The target is a BED-type domain-containing protein from Sulfodiicoccus acidiphilus: MGSGIETMVEKLVVPTVKVACGFKVEDNELIALVGFAMAPTSREVLTKVSFWLFKINGSVLKCGICDRGPLTRKGLFLHLTRVHREEVKALVRDELTRELKKVAHAGKADLL

The starting binder is an antibody Fv: VH: EVQLVQSGAEVKKPGESLKISCKASGYTFTDYSIGWVRQMPGKGLEWMGIINLELSIKRYSPSFQGQVTISADKSISTAYLQWSSLKASDTAMYYCARSELSGTDFQYWGQGTLVTVSS VL: DIQMTQSPSSLSASVGDRVTITCQASQDIGKFLNWYQQKPGKAPKLLIYDADYLHTGVPSRFSGSGSGTDFTLTISSLQPEDIATYYCQQFLNPDLITFGQGTKVEIK

Predicted structure:
């Protein structure tokens, strides 16, 4: 069993890839996954990390990490989760760490 | 402490190649991303592109895709911006800046490299 | 591409005045907006990140607010060293990073 932050990193991989692929991650889905207190912070993590995971050239979708494409939304999802899981985890870990420090400076990071 | 030191000013002619550098110190180079920003004389800031140094992935602004090459040499903690054939319209100040690995905010900036391209 | 429009393009104010600069995004960007200060001949400096978080070492007279499409940078009491051009900057999937055109602030 990993640390608290690593557990959360694992939980956020699939939602992050969903956002990158243009699939909706509903607020109730996110709350069920990480709890009410962490859902807003987690939403920011998903959104910021998705920056690296895809490219759009016109209407053509490609992997943002290795440039494989053209891909469908579902094809990109499978590609990212199967081929680039560790890269996605690295990006999620970095951004989650940054967001938790930000909340700590605001006096609201006692949850971790 | 954290420093980004850019190569010196360049005066070039149209059609010449150029590679400018941004040497980082005071931190672990591969834990961050390096972005490049253009500022044409008297104009605002334009994002050009970024390299994620942990993952070795690059992203370019659509306006600069195919116009420049962003690269790095991790062994000497140095990022590069490169043109194969300069144009007079490339006359500008070029900044490198460090961001978090996810590339969202630029906390540390180099001093800038002035590139002048004229016949 | 997400356009960022700043208002005003320039302003003059007296020392001690409250200065307000706005930035409008062409679409909803949540709170993914930063503010930078650039003095003549110098590299930009980060002031505010994620709309309303003050960067380390930035004087408390600077503050940011807003979300969605409308954002504000406020200088509560303008000082002589605040003469600069101020830029907002966003990123959002899939538009990577764009800057506003800048707002030049001068002393009367």

The site is mostly helical. One stretch presents Glu44, Lys48 and the aromatic pair Phe51 and Trp52, followed by Phe54 and Lys55 on a strand, with Gly64 and Ile65 in a nearby loop. Another runs from Glu87 to Lys102 and is rich in charges.

Numbering is sequential along each chain. Binder residues are marked VH or VL, and unmarked residues belong to the target. All structures and binding effects here are computed, not measured. Each variant is compared with the parent sequence, the best design up to that point.

## Variant 1: VH 52

VH Asn52, in CDR-H2, rests against the target's Trp52. Would VH Asn52Leu make a stronger or weaker binder?

Prediction: stronger, and this becomes the parent sequence. Leucine keeps the contact, and its nonpolar side chain probably suits the indole ring better than an amide does. VH Ser102 gains a hydrogen bond to Asp94, while VH Ile57 leaves Trp52 and VH Thr104 leaves Lys48.

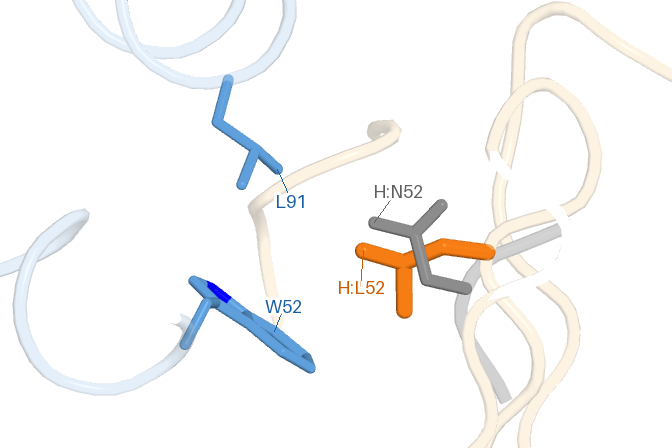
VH Asn52Leu beside Trp52 and Leu91, with the old side chain gray, the new one orange and target residues blue. Dashes in these pictures mark polar contacts in a single prediction; some don't hold up in repeat predictions, and the text doesn't count them.

## Variant 2: VH 100, VL 49 and 94

VH Glu100 lies against Arg98, near the like-charged Asp94. VL Tyr49 touches Lys102, and VL Pro94 meets Phe51 and Trp52. How does VH Glu100Thr + VL Tyr49Phe + VL Pro94Leu affect recognition?

Prediction: recognition suffers badly. The threonine still touches Arg98 and the phenylalanine reaches both Arg98 and Lys102, but the leucine keeps only Trp52. Losing proline's rigidity and its Phe51 contact may hurt, though this variant cannot separate the three effects.

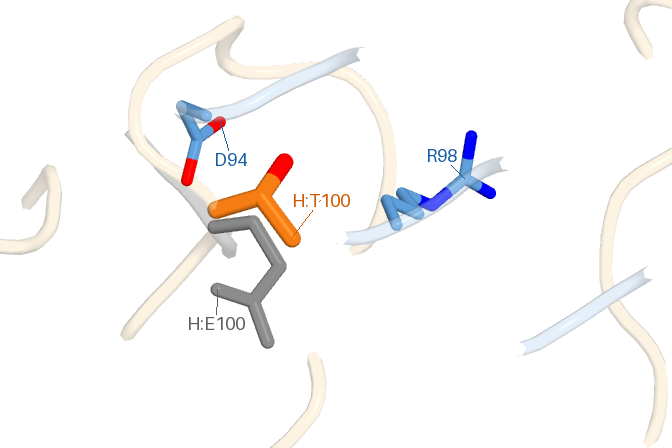
VH Glu100Thr with Asp94 and Arg98.

## Variant 3: VH 57, VL 50 and 93

VH Ile57 touches Ile65, and VL Asn93 grazes Phe51. VL Asp50 forms salt bridges with Lys48, Arg98 and Lys102, close to Glu99. In which direction does VH Ile57Phe + VL Asp50Asn + VL Asn93Asp push binding?

Prediction: sharply downward, with no reliable placement of the antibody. Removing a negative charge from a cluster of positive ones is a plausible cause, but the other substitutions may contribute.

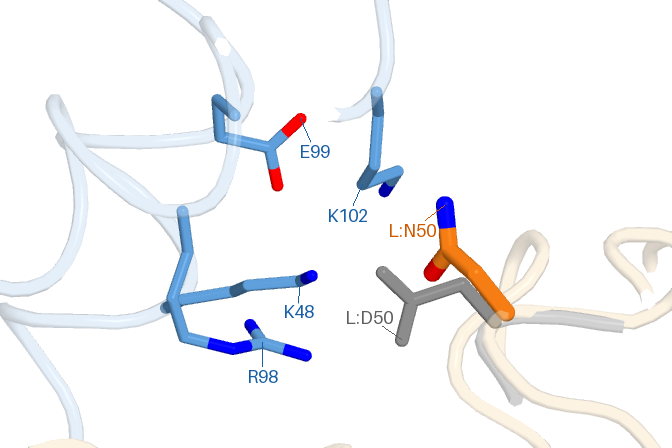
VL Asp50Asn overlaid on the parent complex, with Lys48, Arg98, Glu99 and Lys102.

## Variant 4: VL 49 and 50

The framework residue VL Tyr49 leans on Lys102, beside the salt bridges of VL Asp50. Does VL Tyr49Leu + VL Asp50Gly weaken the binder?

Prediction: yes, greatly, and the binding mode is again uncertain. An aromatic ring and a carboxylate disappear together, probably leaving the basic patch poorly matched.

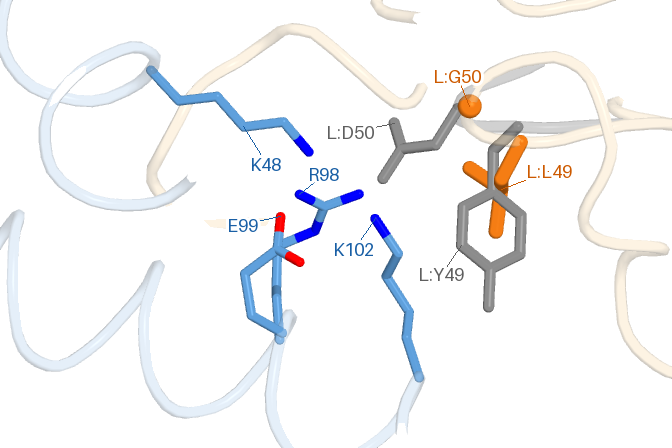
VL Tyr49Leu + VL Asp50Gly overlaid on the parent complex, with Lys48, Arg98, Glu99 and Lys102.

## Variant 5: VL 49

VL Tyr49 lays its ring against Lys102. Would VL Tyr49Thr alone give a stronger or weaker binder?

Prediction: weaker. Threonine hardly reaches Lys102, and both VH Asp105 and VL Asp50 lose their salt bridges to Arg98. A large side chain here seems to support the surrounding charge network.

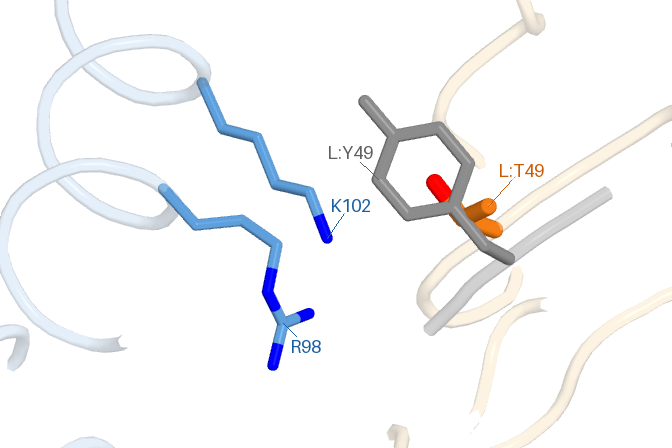
VL Tyr49Thr with Arg98 and Lys102.

## Variant 6: VH 55

VH Leu55 sits against Glu87 and Leu91. What does VH Leu55Tyr do to recognition?

Prediction: recognition suffers. Tyrosine keeps Glu87 but trades Leu91 for Ala90. VH Glu100 also loses Arg98, while VL Phe32 picks up Glu44. A compact aliphatic group probably fits against Leu91 better than a long ring.

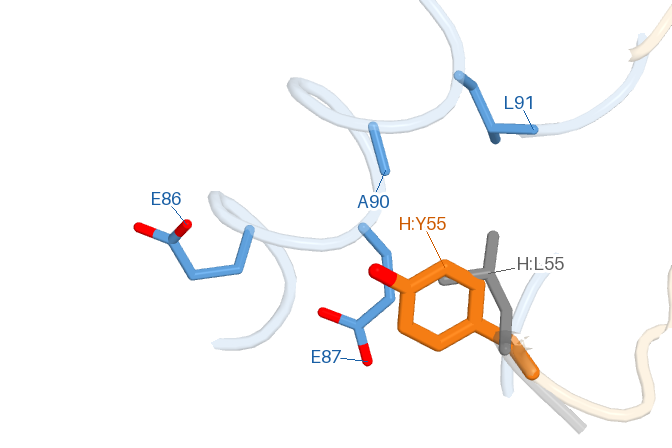
VH Leu55Tyr with Glu87, Ala90 and Leu91.

## Variant 7: VL 49

The parent sequence still has VL Tyr49 against Lys102. Which way does VL Tyr49Phe alone move binding?

Prediction: it stays about level, and the parent sequence is retained. Phenylalanine preserves the contact. Taken with the threonine result, this suggests that the ring matters and the hydroxyl is dispensable.

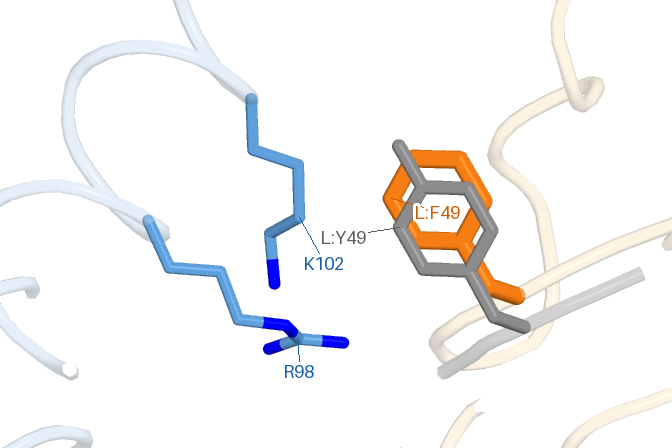
VL Tyr49Phe with Arg98 and Lys102.

## Variant 8: VL 91 and 93

In CDR-L3, VL Phe91 only brushes Lys48, and VL Asn93 does the same to Phe51. Does VL Phe91His + VL Asn93Gln make a weaker binder?

Prediction: a stronger one, in fact, and both substitutions enter the parent sequence. The histidine makes backbone and side-chain hydrogen bonds with Lys48, and the longer glutamine settles against Phe51. VH Thr104 also hydrogen-bonds to Lys48, and VH Ile57 and VH Ser102 pick up Trp52, although some contacts with Thr47, Glu95 and Arg98 go. Polar partners for the lysine and better reach toward Phe51 could both help.

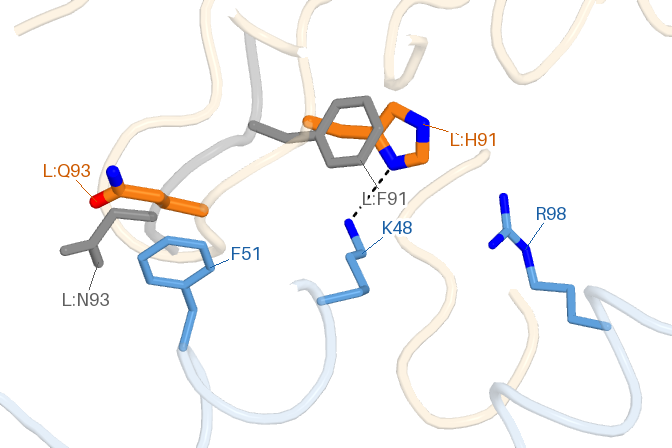
VL Phe91His + VL Asn93Gln with Lys48, Phe51 and Arg98.

## Variant 9: VH 52 and 103, VL 93

VH Leu52 touches Trp52 and VL Gln93 touches Phe51, while VH Gly103 lies just within reach of Lys48, Asp94 and Arg98. Is the binder stronger or weaker with VH Leu52Trp + VH Gly103Tyr + VL Gln93Trp?

Prediction: much weaker, with no dependable docking arrangement. Three large aromatics may overcrowd the interface, but none can be singled out.

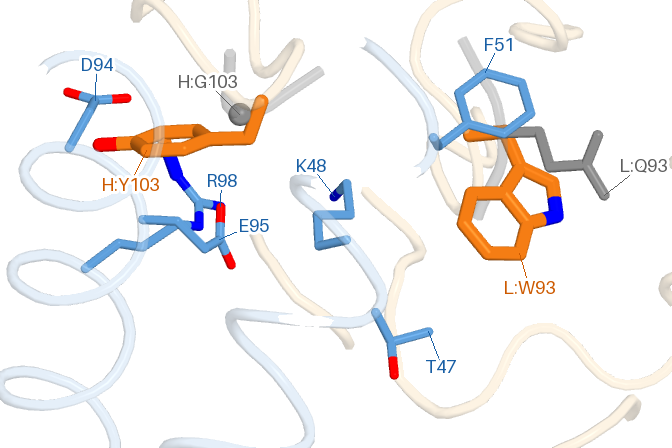
VH Gly103Tyr + VL Gln93Trp with Lys48, Phe51, Asp94 and Arg98.

## Variant 10: VH 55 and 59, VL 92

VH Arg59 hydrogen-bonds to the backbone of Phe51, Trp52 and Phe54, and lies against Trp52 and the like-charged Lys55. VH Leu55 touches Glu87 and Leu91, and VL Leu92 touches Phe51. How does recognition respond to VH Leu55Val + VH Arg59Asn + VL Leu92Ile?

Prediction: it looks essentially the same, so the parent sequence stays. Valine keeps both partners, isoleucine only skims Phe51, and asparagine retains just the Trp52 packing. Relief of repulsion and a new backbone hydrogen bond between VH Lys58 and Lys55 may offset the lost arginine bonds.

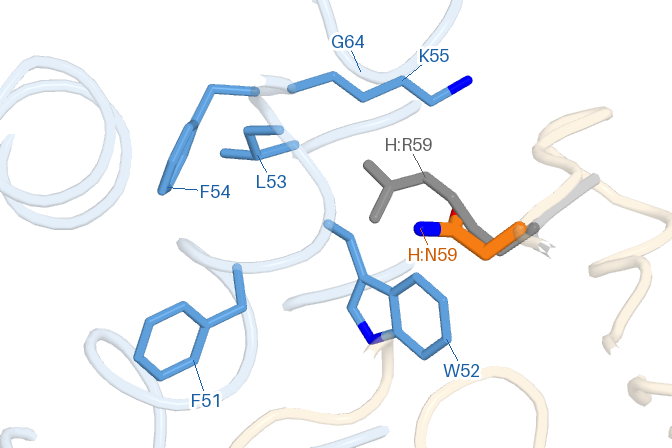
VH Arg59Asn with Phe51, Trp52, Phe54 and Lys55.

## Variant 11: VH 57 and 59

VH Ile57 now contacts Trp52 and Ile65, next to the backbone bonds of VH Arg59. Where does VH Ile57Leu + VH Arg59Ser take binding?

Prediction: downward. Leucine keeps both contacts, whereas serine loses the hydrogen bonds and scarcely meets Trp52. Serine is the likelier culprit, perhaps because it lacks even the packing that asparagine retains.

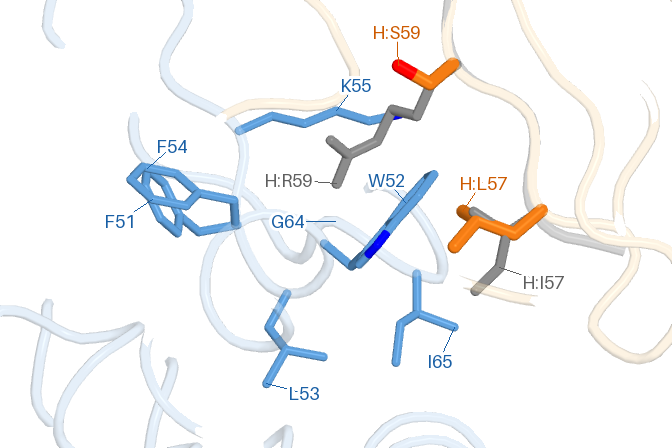
VH Ile57Leu + VH Arg59Ser with Phe51, Trp52, Phe54, Lys55 and Ile65.

## Variant 12: VH 52 and 59

VH Leu52 and VH Arg59 both press on Trp52. Is the binder weaker with VH Leu52Asp + VH Arg59Ser?

Prediction: yes, far weaker, and its position on the target is unresolved. Beyond the loss of arginine, aspartate would put a charge against the indole, where shedding water is probably costly.

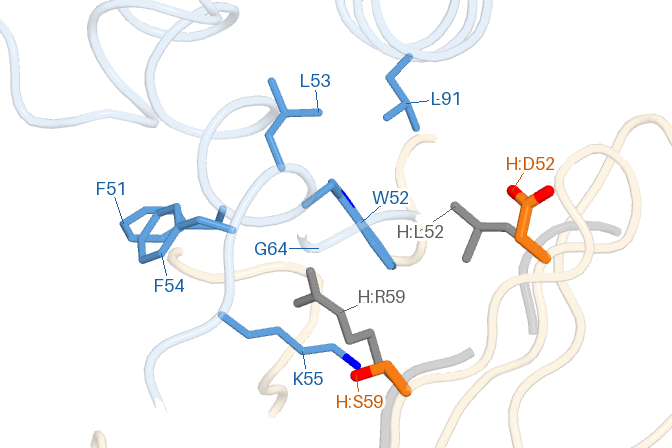
VH Leu52Asp + VH Arg59Ser overlaid on the parent complex, with Phe51, Trp52, Phe54 and Leu91.

## Variant 13: VH 57 and 59, VL 95

VH Ile57 covers Trp52 and Ile65, VH Arg59 holds the target backbone, and VL Asp95 has no steady partner. Would VH Ile57Thr + VH Arg59Lys + VL Asp95Asn strengthen or weaken binding?

Prediction: weaken it greatly. Lysine keeps most of arginine's contacts, and the asparagine stays out of contact. Threonine loses Trp52 and only grazes Gly64 and Ile65, while VH Ser102 also stops packing on Trp52. Poorer coverage of that ring may matter, though the contacts do not fully explain so large a drop.

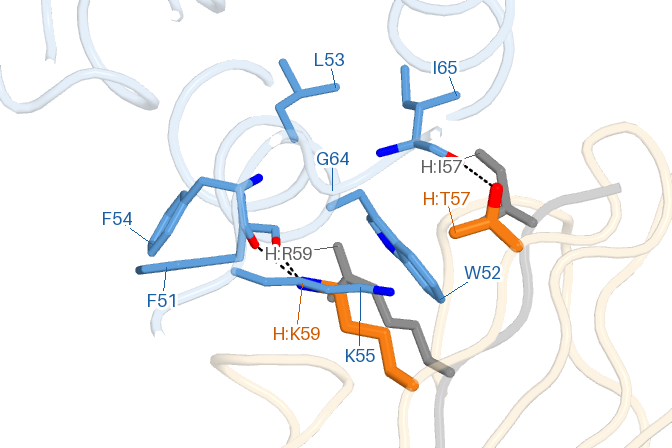
VH Ile57Thr + VH Arg59Lys with Phe51, Trp52, Phe54, Gly64 and Ile65.

## Variant 14: VL 52, 91 and 94

VL Asp52 brushes Ala109, VL His91 hydrogen-bonds to Lys48, and VL Pro94 meets Phe51 and Trp52. What is the effect of VL Asp52Ser + VL His91Phe + VL Pro94Phe on recognition?

Prediction: recognition suffers heavily. The antibody shifts, VL Phe94 lands on Phe54, and the other two new residues make no lasting contact. VH contacts with Lys48 and Trp52 are lost too. Both variants that replace this proline fare badly, suggesting that it shapes the loop, although neither isolates it.

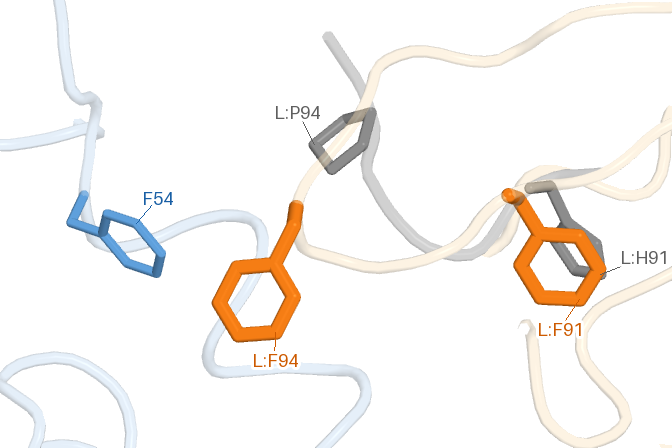
VL His91Phe + VL Pro94Phe near Phe54, with the parent overlaid on the variant complex.

## Variant 15: VH 58, 103 and 104

VH Lys58 grazes Lys55, and VH Gly103 skirts Lys48, Asp94 and Arg98. VH Thr104 hydrogen-bonds to Lys48 and touches Trp52. In which direction does VH Lys58Arg + VH Gly103Leu + VH Thr104Ser push binding?

Prediction: downward. Arginine remains peripheral and leucine reaches Glu95 and Arg98, but serine loses both of threonine's contacts. VH Ser102 also drops a hydrogen bond to Asp94. The added bulk may disturb the hydrogen bonding of CDR-H3.

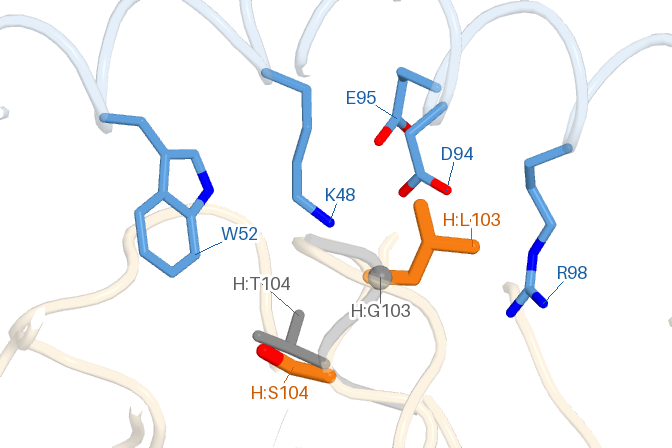
VH Gly103Leu + VH Thr104Ser with Lys48, Trp52, Asp94, Glu95 and Arg98.

## Variant 16: VL 50 and 52

VL Asp50 now bridges Arg98 and Lys102, while VL Asp52 lightly touches Ala109. Does VL Asp50Glu + VL Asp52Leu weaken the binder?

Prediction: yes. Glutamate keeps the Lys102 salt bridge but loses Arg98, which pairs with VH Glu100 instead. Leucine finds no stable partner, and VL Lys31 comes near the like-charged Lys102. Side-chain length may matter alongside charge, though the second substitution also removes an acid.

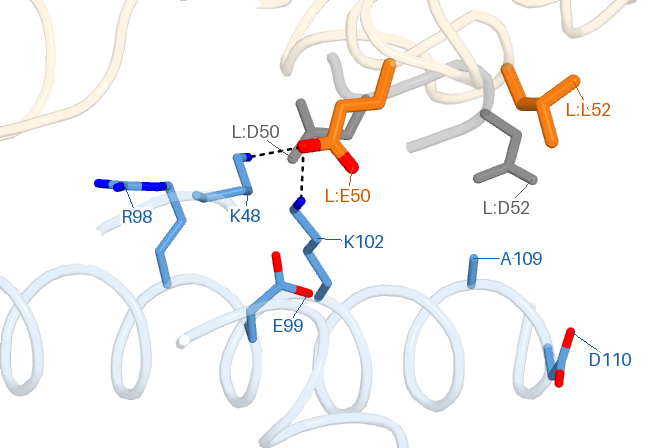
VL Asp50Glu + VL Asp52Leu with Arg98, Glu99, Lys102 and Ala109.

## Variant 17: VH 57 and 100, VL 32

VH Ile57 touches Trp52 and Ile65, VH Glu100 sits near the like-charged Asp94, and VL Phe32 rests on Lys48. Would VH Ile57Leu + VH Glu100Thr + VL Phe32Tyr give a stronger or weaker binder?

Prediction: stronger, and all three are kept. Leucine preserves its predecessor's contacts. Threonine replaces repulsion with a hydrogen bond to Asp94, which also gains one from the VH Gly103 backbone. Tyrosine stays on Lys48 and hydrogen-bonds to Glu44. These polar gains probably explain the result. Both VH substitutions also appear in unfavorable combinations above, so a poor variant need not condemn each of its parts.

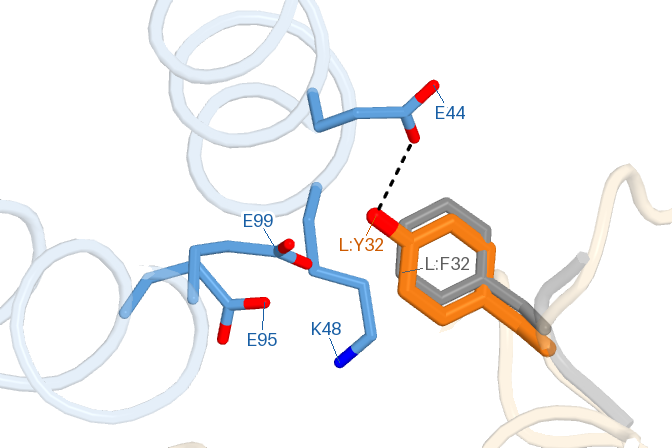
VL Phe32Tyr with Glu44, Lys48, Glu95 and Glu99.

## The resulting design

The best design carries VH Asn52Leu + VH Ile57Leu + VH Glu100Thr + VL Phe32Tyr + VL Phe91His + VL Asn93Gln. It is predicted to bind far better than the starting antibody, with a confidently modelled interface.

Its sequence is: VH: EVQLVQSGAEVKKPGESLKISCKASGYTFTDYSIGWVRQMPGKGLEWMGIILLELSLKRYSPSFQGQVTISADKSISTAYLQWSSLKASDTAMYYCARSTLSGTDFQYWGQGTLVTVSS VL: DIQMTQSPSSLSASVGDRVTITCQASQDIGKYLNWYQQKPGKAPKLLIYDADYLHTGVPSRFSGSGSGTDFTLTISSLQPEDIATYYCQQHLQPDLITFGQGTKVEIK

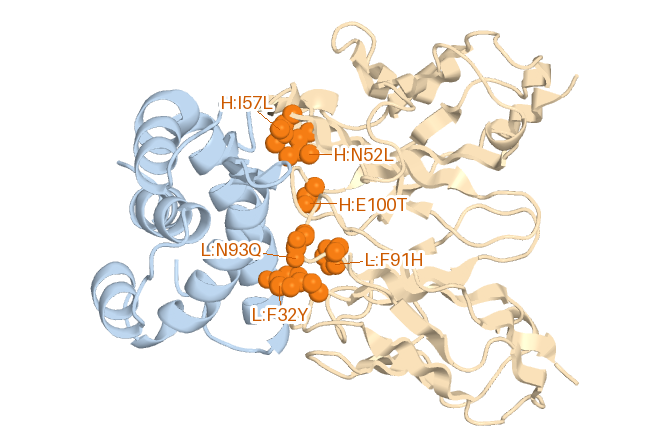
The whole complex, with the target pale blue, the binder pale orange and side chains that differ from the start as orange spheres.

## What this target wants

The predictions favor nonpolar cover for Trp52, Ile65 and Leu91: leucine at VH 52 beside VH Ile50, leucine or isoleucine at VH 57, and a compact aliphatic residue at VH 55. VH Arg59 adds backbone hydrogen bonds, though asparagine is tolerated in one combination. Phe51 is met by VL Leu92, VL Gln93 and VL Pro94.

The charged surfaces favor well-placed polar partners. Asp94 takes hydrogen bonds from VH Thr100 through VH Gly103, Lys48 from VH Thr104 and VL His91, and Glu44 from VL Tyr32. Arg98 and Lys102 suit the acids VL Asp50 and VH Asp105, with an aromatic ring at VL 49.

The clearest things to avoid, each tested alone, are threonine at VL 49 and tyrosine at VH 55. Combined substitutions also argue, less directly, against replacing VL Asp50 or VL Pro94, putting a charge at VH 52, shrinking VH 59 to serine, or adding bulk at VH 103.